# Designing a minibinder against a TlpA family disulfide reductase

The surface covered by the binder is made mostly of loops, with a few helical residues alongside. It offers an exposed tryptophan, several aspartates and a hydrophobic stretch with an accessible backbone. It belongs to a TlpA family protein disulfide reductase from Gammaproteobacteria.

Target sequence: MIKHKLITNLSVCLSLLFGSYAFAQKAPTFELPGDNKTINLKKLKGKVVYLDFWASWCAPCRKSFPWMNDMYSRYSDKNFSIIAVNLDASKSDAMKFLRGLPAKFDIAYDPDGIVASKYKLKVMPSSYLIDKNGALVFAHKGYREDDSNEIENKIRKLINSK

Starting 80-residue minibinder: MSEERYVLAVRYRVNGRDVELVVPLPVDSEREAVRELEKFVARVVELLDPESLDVLVIDLEKGELLRRIRYDGETGFYYL

Folding the sequences together gives this model.
Amino acid sequence: MIKHKLITNLSVCLSLLFGSYAFAQKAPTFELPGDNKTINLKKLKGKVVYLDFWASWCAPCRKSFPWMNDMYSRYSDKNFSIIAVNLDASKSDAMKFLRGLPAKFDIAYDPDGIVASKYKLKVMPSSYLIDKNGALVFAHKGYREDDSNEIENKIRKLINSK
Amino acid sequence: MSEERYVLAVRYRVNGRDVELVVPLPVDSEREAVRELEKFVARVVELLDPESLDVLVIDLEKGELLRRIRYDGETGFYYL
């Protein structure tokens, strides 16, 4: 009787420890067309990656582009990359947006929503942080200007980690 | 008078009033139909600033939902 209780309690403790570890998973990998190159997430291991999902018809998605340009300017030489995955059904609609708000970072095109589906995207804008080992470590839904400092702090911590 | 293969099923709320309609799409592909959904959503949000919007693009021949876009002023856009 006492041995069964100890085994049960040990099993619960081990489940709690492994539960946290099991939720730290690799980011879904992908290969998408970009502008004049292919964007392959797997080839970015060793870098922190900020992954953003946007569309030209998503007005709040536009609000994050100046901030992402600033983050790219500050950190691109510090093992940091930004990929903005476009979900417009037509690339021409994305290009029209980008003429008015040029991106300093990489754009990848996912017109069929295949990569968005792998990330289980529900809300736009959404963004994700991927650490140097390719693990998905943070997800942010929606846009709020006052969240920008918190996200930058996470970027810096990940860049400075081993 | 052919029935169109692709339609938008639209619901939105403006000034406390609900509007429901079905918009036939004169297009020949899934990609074009999804683009029409995107354009419709952008126009409605820009022109009406609705309290809520829910639009589906449906392939009537296959009986399939191709894409759904929802908008509420609090959370923003839902991509479904």

Nothing here is measured in an assay: all structures and effects on binding are computed predictions.

Initially, the binder's first helix lays R31, V34, R35 and E38 along target residues 88–93, with R31 also reaching target D112. In the binder's fifth strand, F77 and Y79 touch target W57 and form backbone hydrogen bonds with target M124 and K122, respectively.

## Round 1: I69Y + Y78V

This pair is predicted to be neutral. Binder position 69, in strand 4, touches target W57 with either side chain. Binder position 78 moves from target V123 to W57 and bonds to the M124 backbone, while binder F77 leaves W57, C58 and P60 for V123 and G142. The strand seems to trade one arrangement for a comparable one, and the starting design remains the current lead.

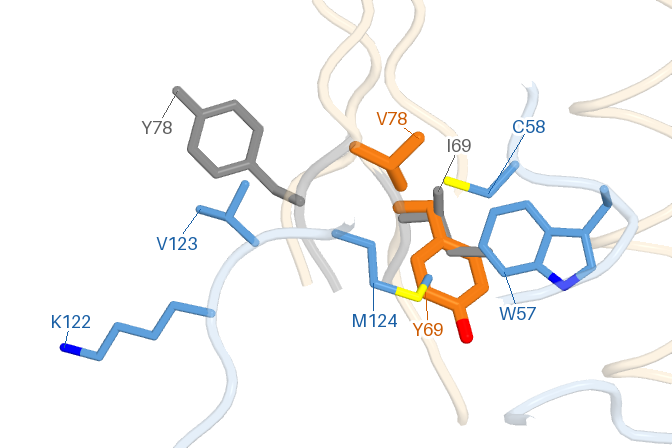
Y78V and I69Y near target W57 and V123, with old side chains gray, new ones orange and target residues blue. Dashes in these pictures mark polar contacts in a single prediction; some don't hold up in repeat predictions, and the text doesn't count them.

## Round 2: E38Q + A42G + L60S

Predicted affinity is higher, and all three mutations enter the current lead. Binder E38 sits near target D88 and D93, so a neutral amide plausibly relieves repulsion. Q38 gives up a hydrogen bond to target W57 but bonds to the backbone of L87 as well as A89. Binder G42 only grazes W57, and loop position 60 has no stable contact. No mutation's contribution is isolated.

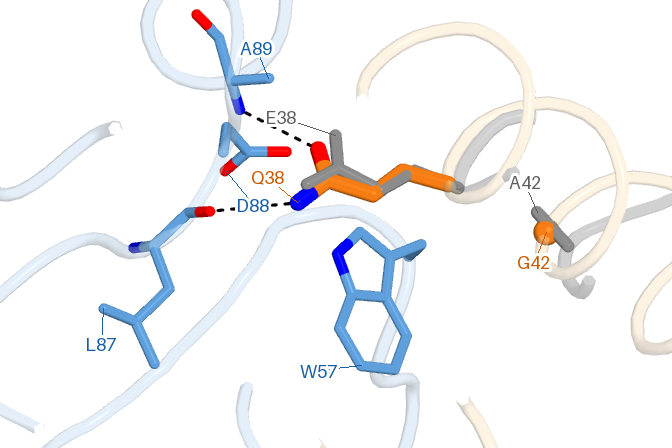
E38Q and A42G beside target W57, L87, D88 and A89.

## Round 3: I69M + Y78L + L80F

These mutations lower predicted affinity and are dropped. Binder M69 still touches target W57, L78 reaches W57 and C58, and terminal F80 spreads across the hydrophobic patch. However, the binder shifts, and its R31 loses target A89, P111 and the D112 salt bridge. Extra strand packing apparently fails to compensate.

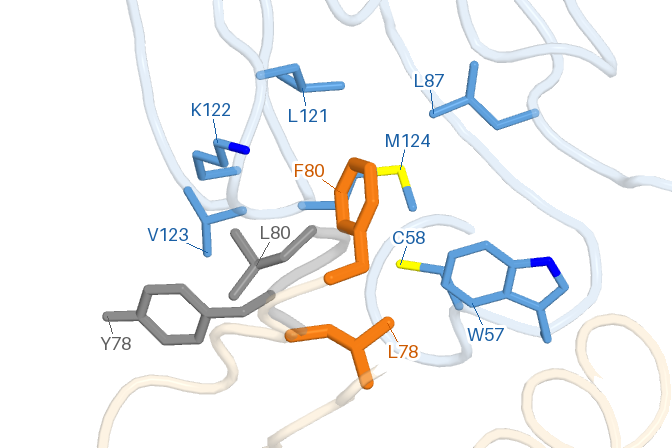
L80F and Y78L against target W57, C58, L87 and residues 121–124.

## Round 4: Y78K + Y79R

The pair is predicted to be strongly deleterious, so the current lead stays. In that lead, Y78 rests on target V123, and Y79 on target W57, L87 and M124. The variant cannot be placed reliably, but two positive charges probably suit this nonpolar surface poorly.

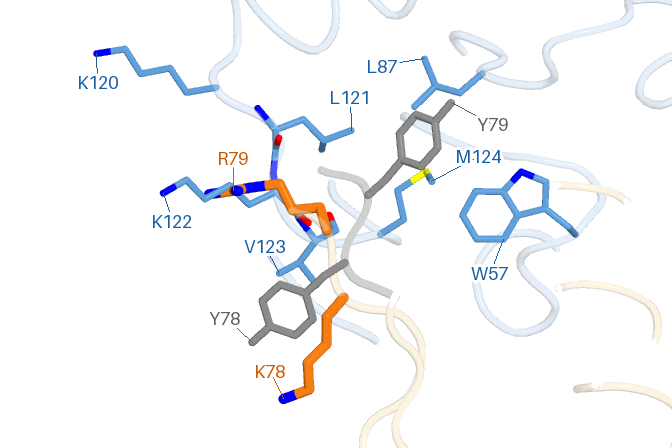
Y79R and Y78K superimposed on the earlier pose, near target W57, L87 and residues 120–124.

## Round 5: R35Q + Q38W

Predicted affinity is much lower, and neither mutation is kept. No dependable binding geometry emerges. Glutamine cannot reproduce binder R35's salt bridge to target D93, and tryptophan may be too bulky where binder Q38 bonds to the target backbone.

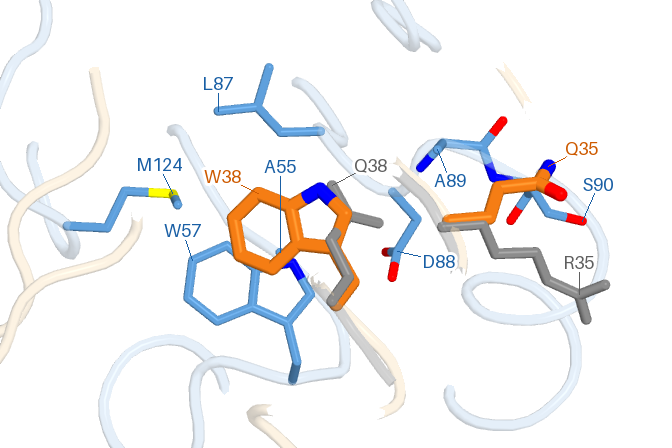
Q38W and R35Q overlaid on the earlier pose, near target W57 and residues 87–90.

## Round 6: R67Q + I69M + Y79L

A large fall in predicted affinity rules out this set. In strand 4, binder Q67 loses arginine's hydrogen bond to the target D112 backbone, while M69 stays on target W57. Binder L79 retains its backbone pairing but, unlike tyrosine, misses target W57 and L87. Binder R31 also loses packing, so several losses may contribute.

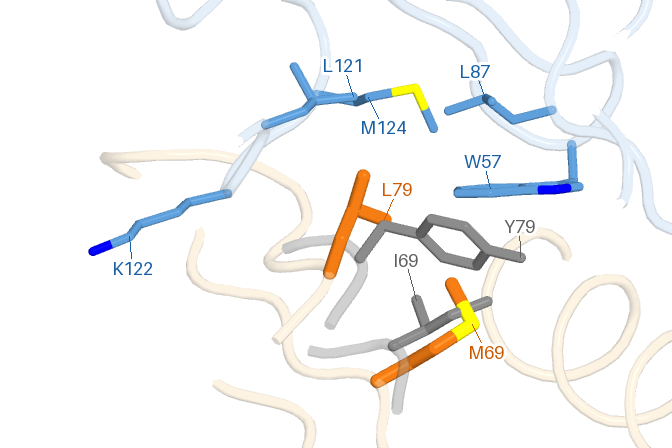
Y79L and I69M with target W57, L87, L121, K122 and M124.

## Round 7: G76F + F77H

Together these are predicted to be beneficial, and both join the current lead. Where glycine makes little contact, binder F76 covers target W57, C58 and P60 and takes over the backbone bond to M124. Binder H77 moves to target V123, while binder Y78 replaces Y79 on target W57 and L87 and pairs with K122. The strand thus slips by one residue, which may seat its rings better.

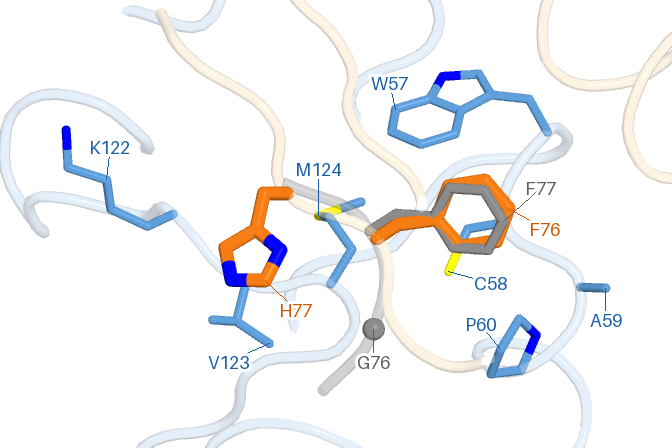
G76F and F77H beside target residues 57–60 and 122–124.

## Round 8: K39G + R67E

This variant has much lower predicted affinity and is set aside. Binder E67 loses the bond to the target D112 backbone and may be repelled by that aspartate. Binder K39 only brushes target D93, but glycine could destabilize the helix, where R31 and Q38 also lose contacts.

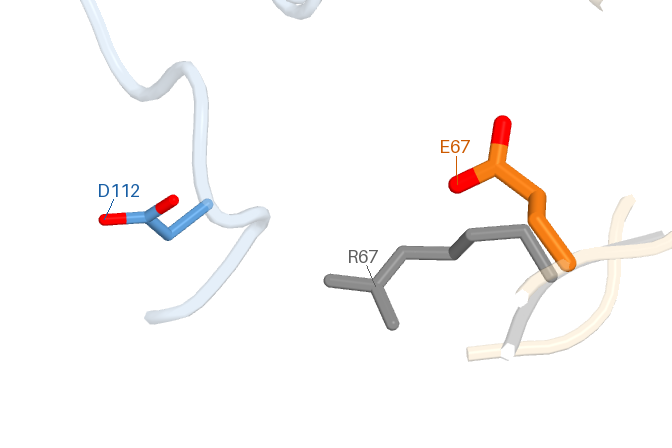
R67E near target D112.

## Round 9: R35E + R67K + Y79V

The predicted effect is strongly deleterious, leaving the current lead unchanged. Charge reversal at binder position 35 removes the salt bridge to target D93, and binder V79 loses target K122. Binder K67 stays positive yet misses the target D112 backbone, suggesting that this bond needs arginine's reach or geometry.

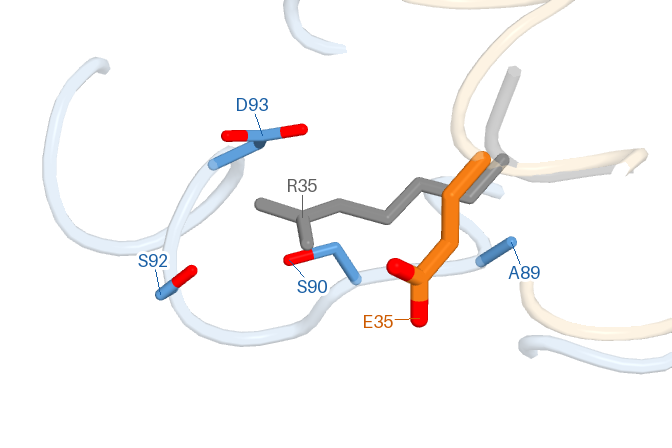
R35E beside target A89, S90, S92 and D93.

## Round 10: R67L + F76L

With these two leucines, predicted affinity is far lower, and both are discarded. The binder's L67 side chain cannot hydrogen-bond to target D112. Binder L76 keeps target W57, C58 and the M124 backbone bond, but loses P60. Either change could be responsible.

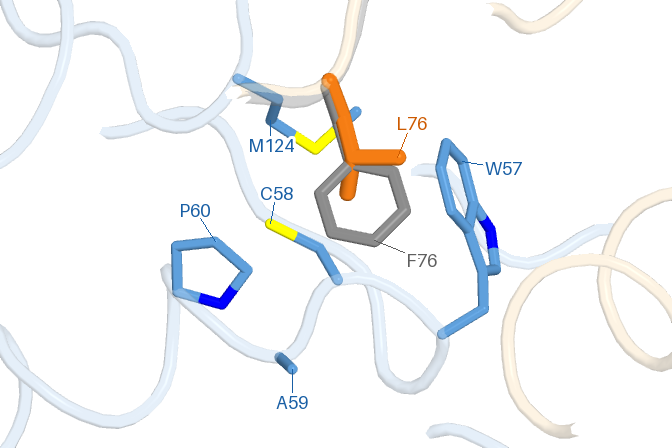
F76L against target residues 57–60 and M124.

## Round 11: R31S + Q38Y

These mutations are predicted to be highly deleterious and are not retained. The variant's placement is uncertain, so any explanation rests on the lead. Serine lacks the length and charge that binder R31 brings to target P111 and D112, while tyrosine at binder position 38 may crowd the target loop.

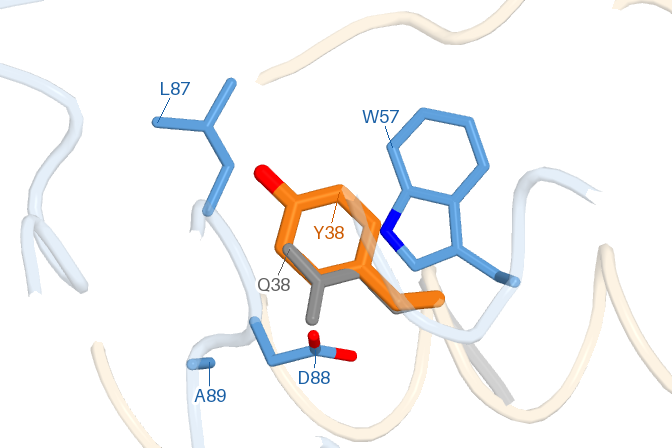
Q38Y laid over the earlier pose, with target W57, L87, D88 and A89.

## Round 12: V34L + R35K

Predicted affinity is lower, and the current lead stands. Binder L34 makes less contact with target A89 than valine does. Binder K35 touches target A89 and S90 but lacks the D93 salt bridge. New contacts from binder Q38 apparently do not offset these losses.

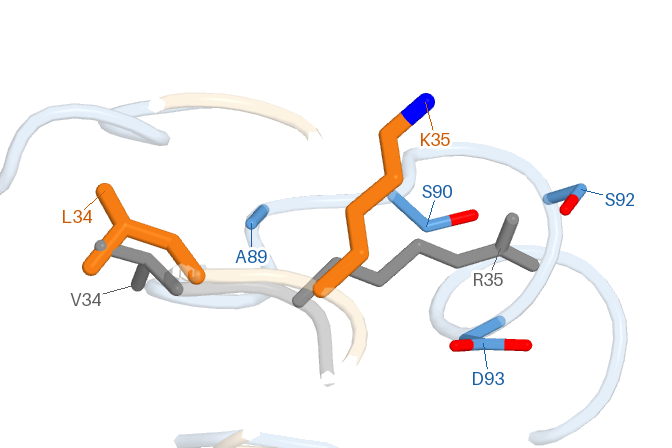
R35K and V34L near target A89, S90, S92 and D93.

## Round 13: R31Y + F76A

The pair sharply lowers predicted affinity and is dropped. Binder Y31 keeps target A89 but loses P111 and the D112 salt bridge. Binder A76 still touches target W57 but no longer reaches C58 or P60. Both helix and strand therefore give up contacts.

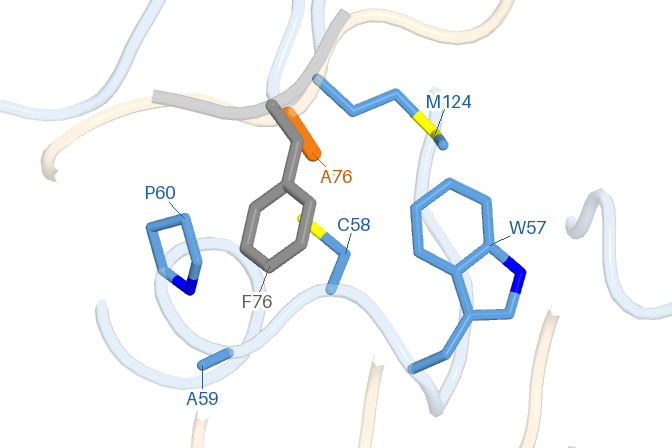
F76A beside target residues 57–60 and M124.

## Round 14: R31M + F76A

This combination is also predicted to be strongly deleterious and is not kept. Binder M31 preserves packing against target A89 and P111, without the salt bridge. Binder A76 retains only its backbone bond to target M124. Because this round and the previous one both remove the charge and the ring, those costs cannot be separated.

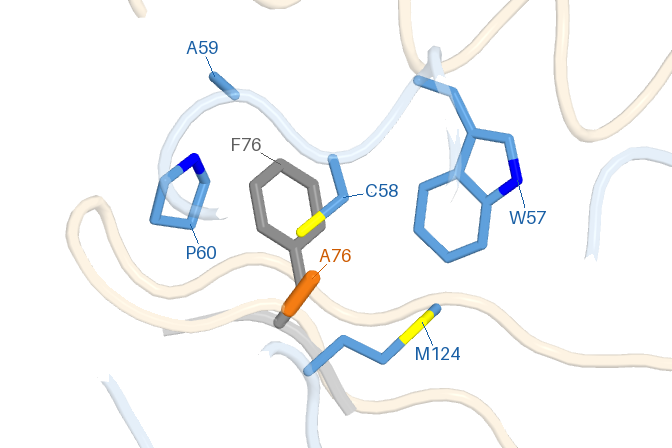
F76A with target W57, C58, A59, P60 and M124.

## Round 15: N15R + V34I

Higher predicted affinity makes this variant the current lead. Binder I34 rests on target A89, as valine does, and loop position 15 has no lasting contact before or after. Isoleucine adds a carbon while keeping valine's branching near the backbone, which might fit better than leucine, but the contacts do not explain the gain.

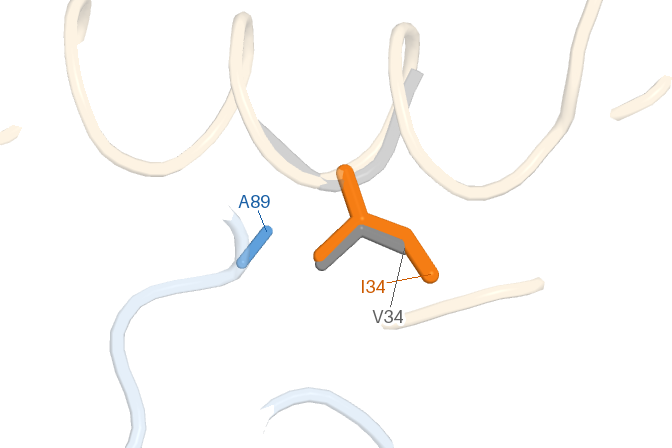
V34I against target A89.

## Round 16: E30K + H77F

The pair is predicted to be beneficial and is carried forward. Binder H77 touches target K122 and V123, whereas F77 touches only V123, whose nonpolar side chain may prefer phenylalanine. Binder position 30, in helix 1, makes no stable contact, although its charge reversal could act at a distance.

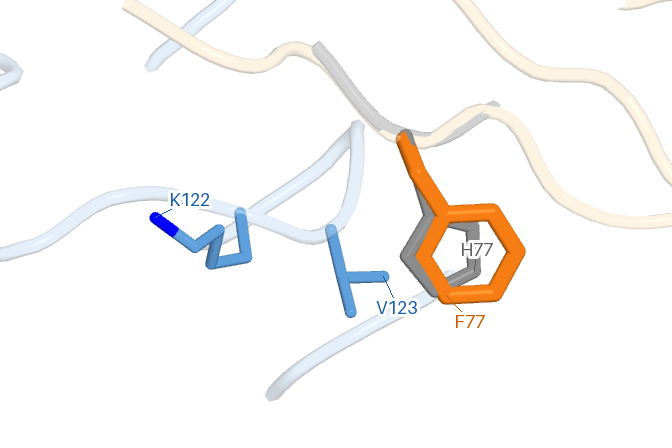
H77F beside target K122 and V123.

## Round 17: I34V + Q38P + R67K

Predicted affinity is much lower, so the current lead is retained. The variant has no reliable docking geometry. Proline probably distorts the binder helix and cannot supply Q38's bonds to target L87 and A89. The other mutations reverse V34I and repeat a substitution that lost the target D112 bond in round 9.

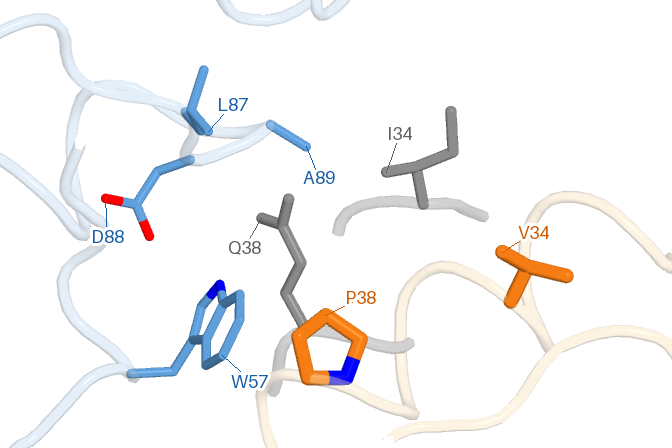
Q38P and I34V superimposed on the earlier pose, near target W57 and residues 87–89.

## Round 18: F76V + Y79F

Predicted affinity is essentially unchanged, and the mutations are not adopted. Binder V76 preserves contact with target W57, C58 and P60 and adds packing against M124, while binder F79 loses target K122. An aromatic ring at position 76 thus appears dispensable. Valine keeps the P60 contact that leucine and alanine lose, though those variants also lack an interface arginine.

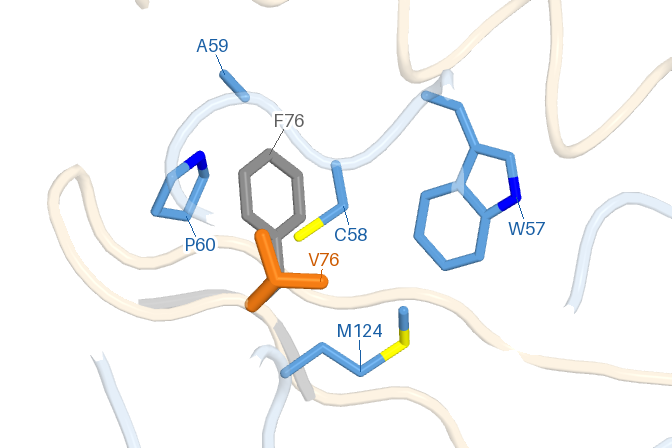
F76V against target residues 57–60 and M124.

## The final design

The best design comes from round 16 and carries N15R + E30K + V34I + E38Q + A42G + L60S + G76F, with position 77 back at phenylalanine. Its predicted affinity is far higher than the starting design's, and its interface is modelled with confidence.

Final sequence: MSEERYVLAVRYRVRGRDVELVVPLPVDSKREAIRELQKFVGRVVELLDPESLDVLVIDSEKGELLRRIRYDGETFFYYL

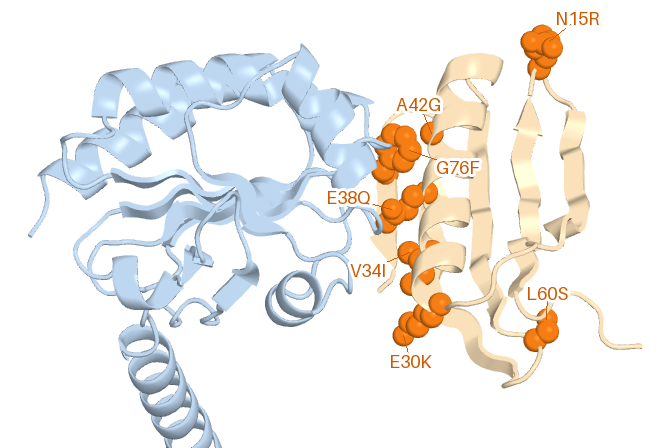
The final complex, with the target pale blue, the binder pale orange and side chains that differ from the start as orange spheres.

## What this target wants from a binder

On the polar side, the predictions favor binder arginines: R31 and R35 form salt bridges with target D112 and D93, and R67 bonds to the D112 backbone. They also favor a neutral amide at binder position 38, facing the target L87 and A89 backbone, and isoleucine or valine at 34, against A89.

On the hydrophobic side, they favor a strand paired with target K122 and M124. Binder position 76 suits phenylalanine or valine covering target W57, C58 and P60. Binder F77 lies on target V123, Y78 on target W57 and L87, and I69 on W57.

The predictions disfavor replacing the interface arginines, even with lysine, putting aromatics or proline at binder position 38, shrinking 76 to alanine, and placing positive charges at 78 and 79. Since every round combines mutations, these preferences for individual positions remain inferences.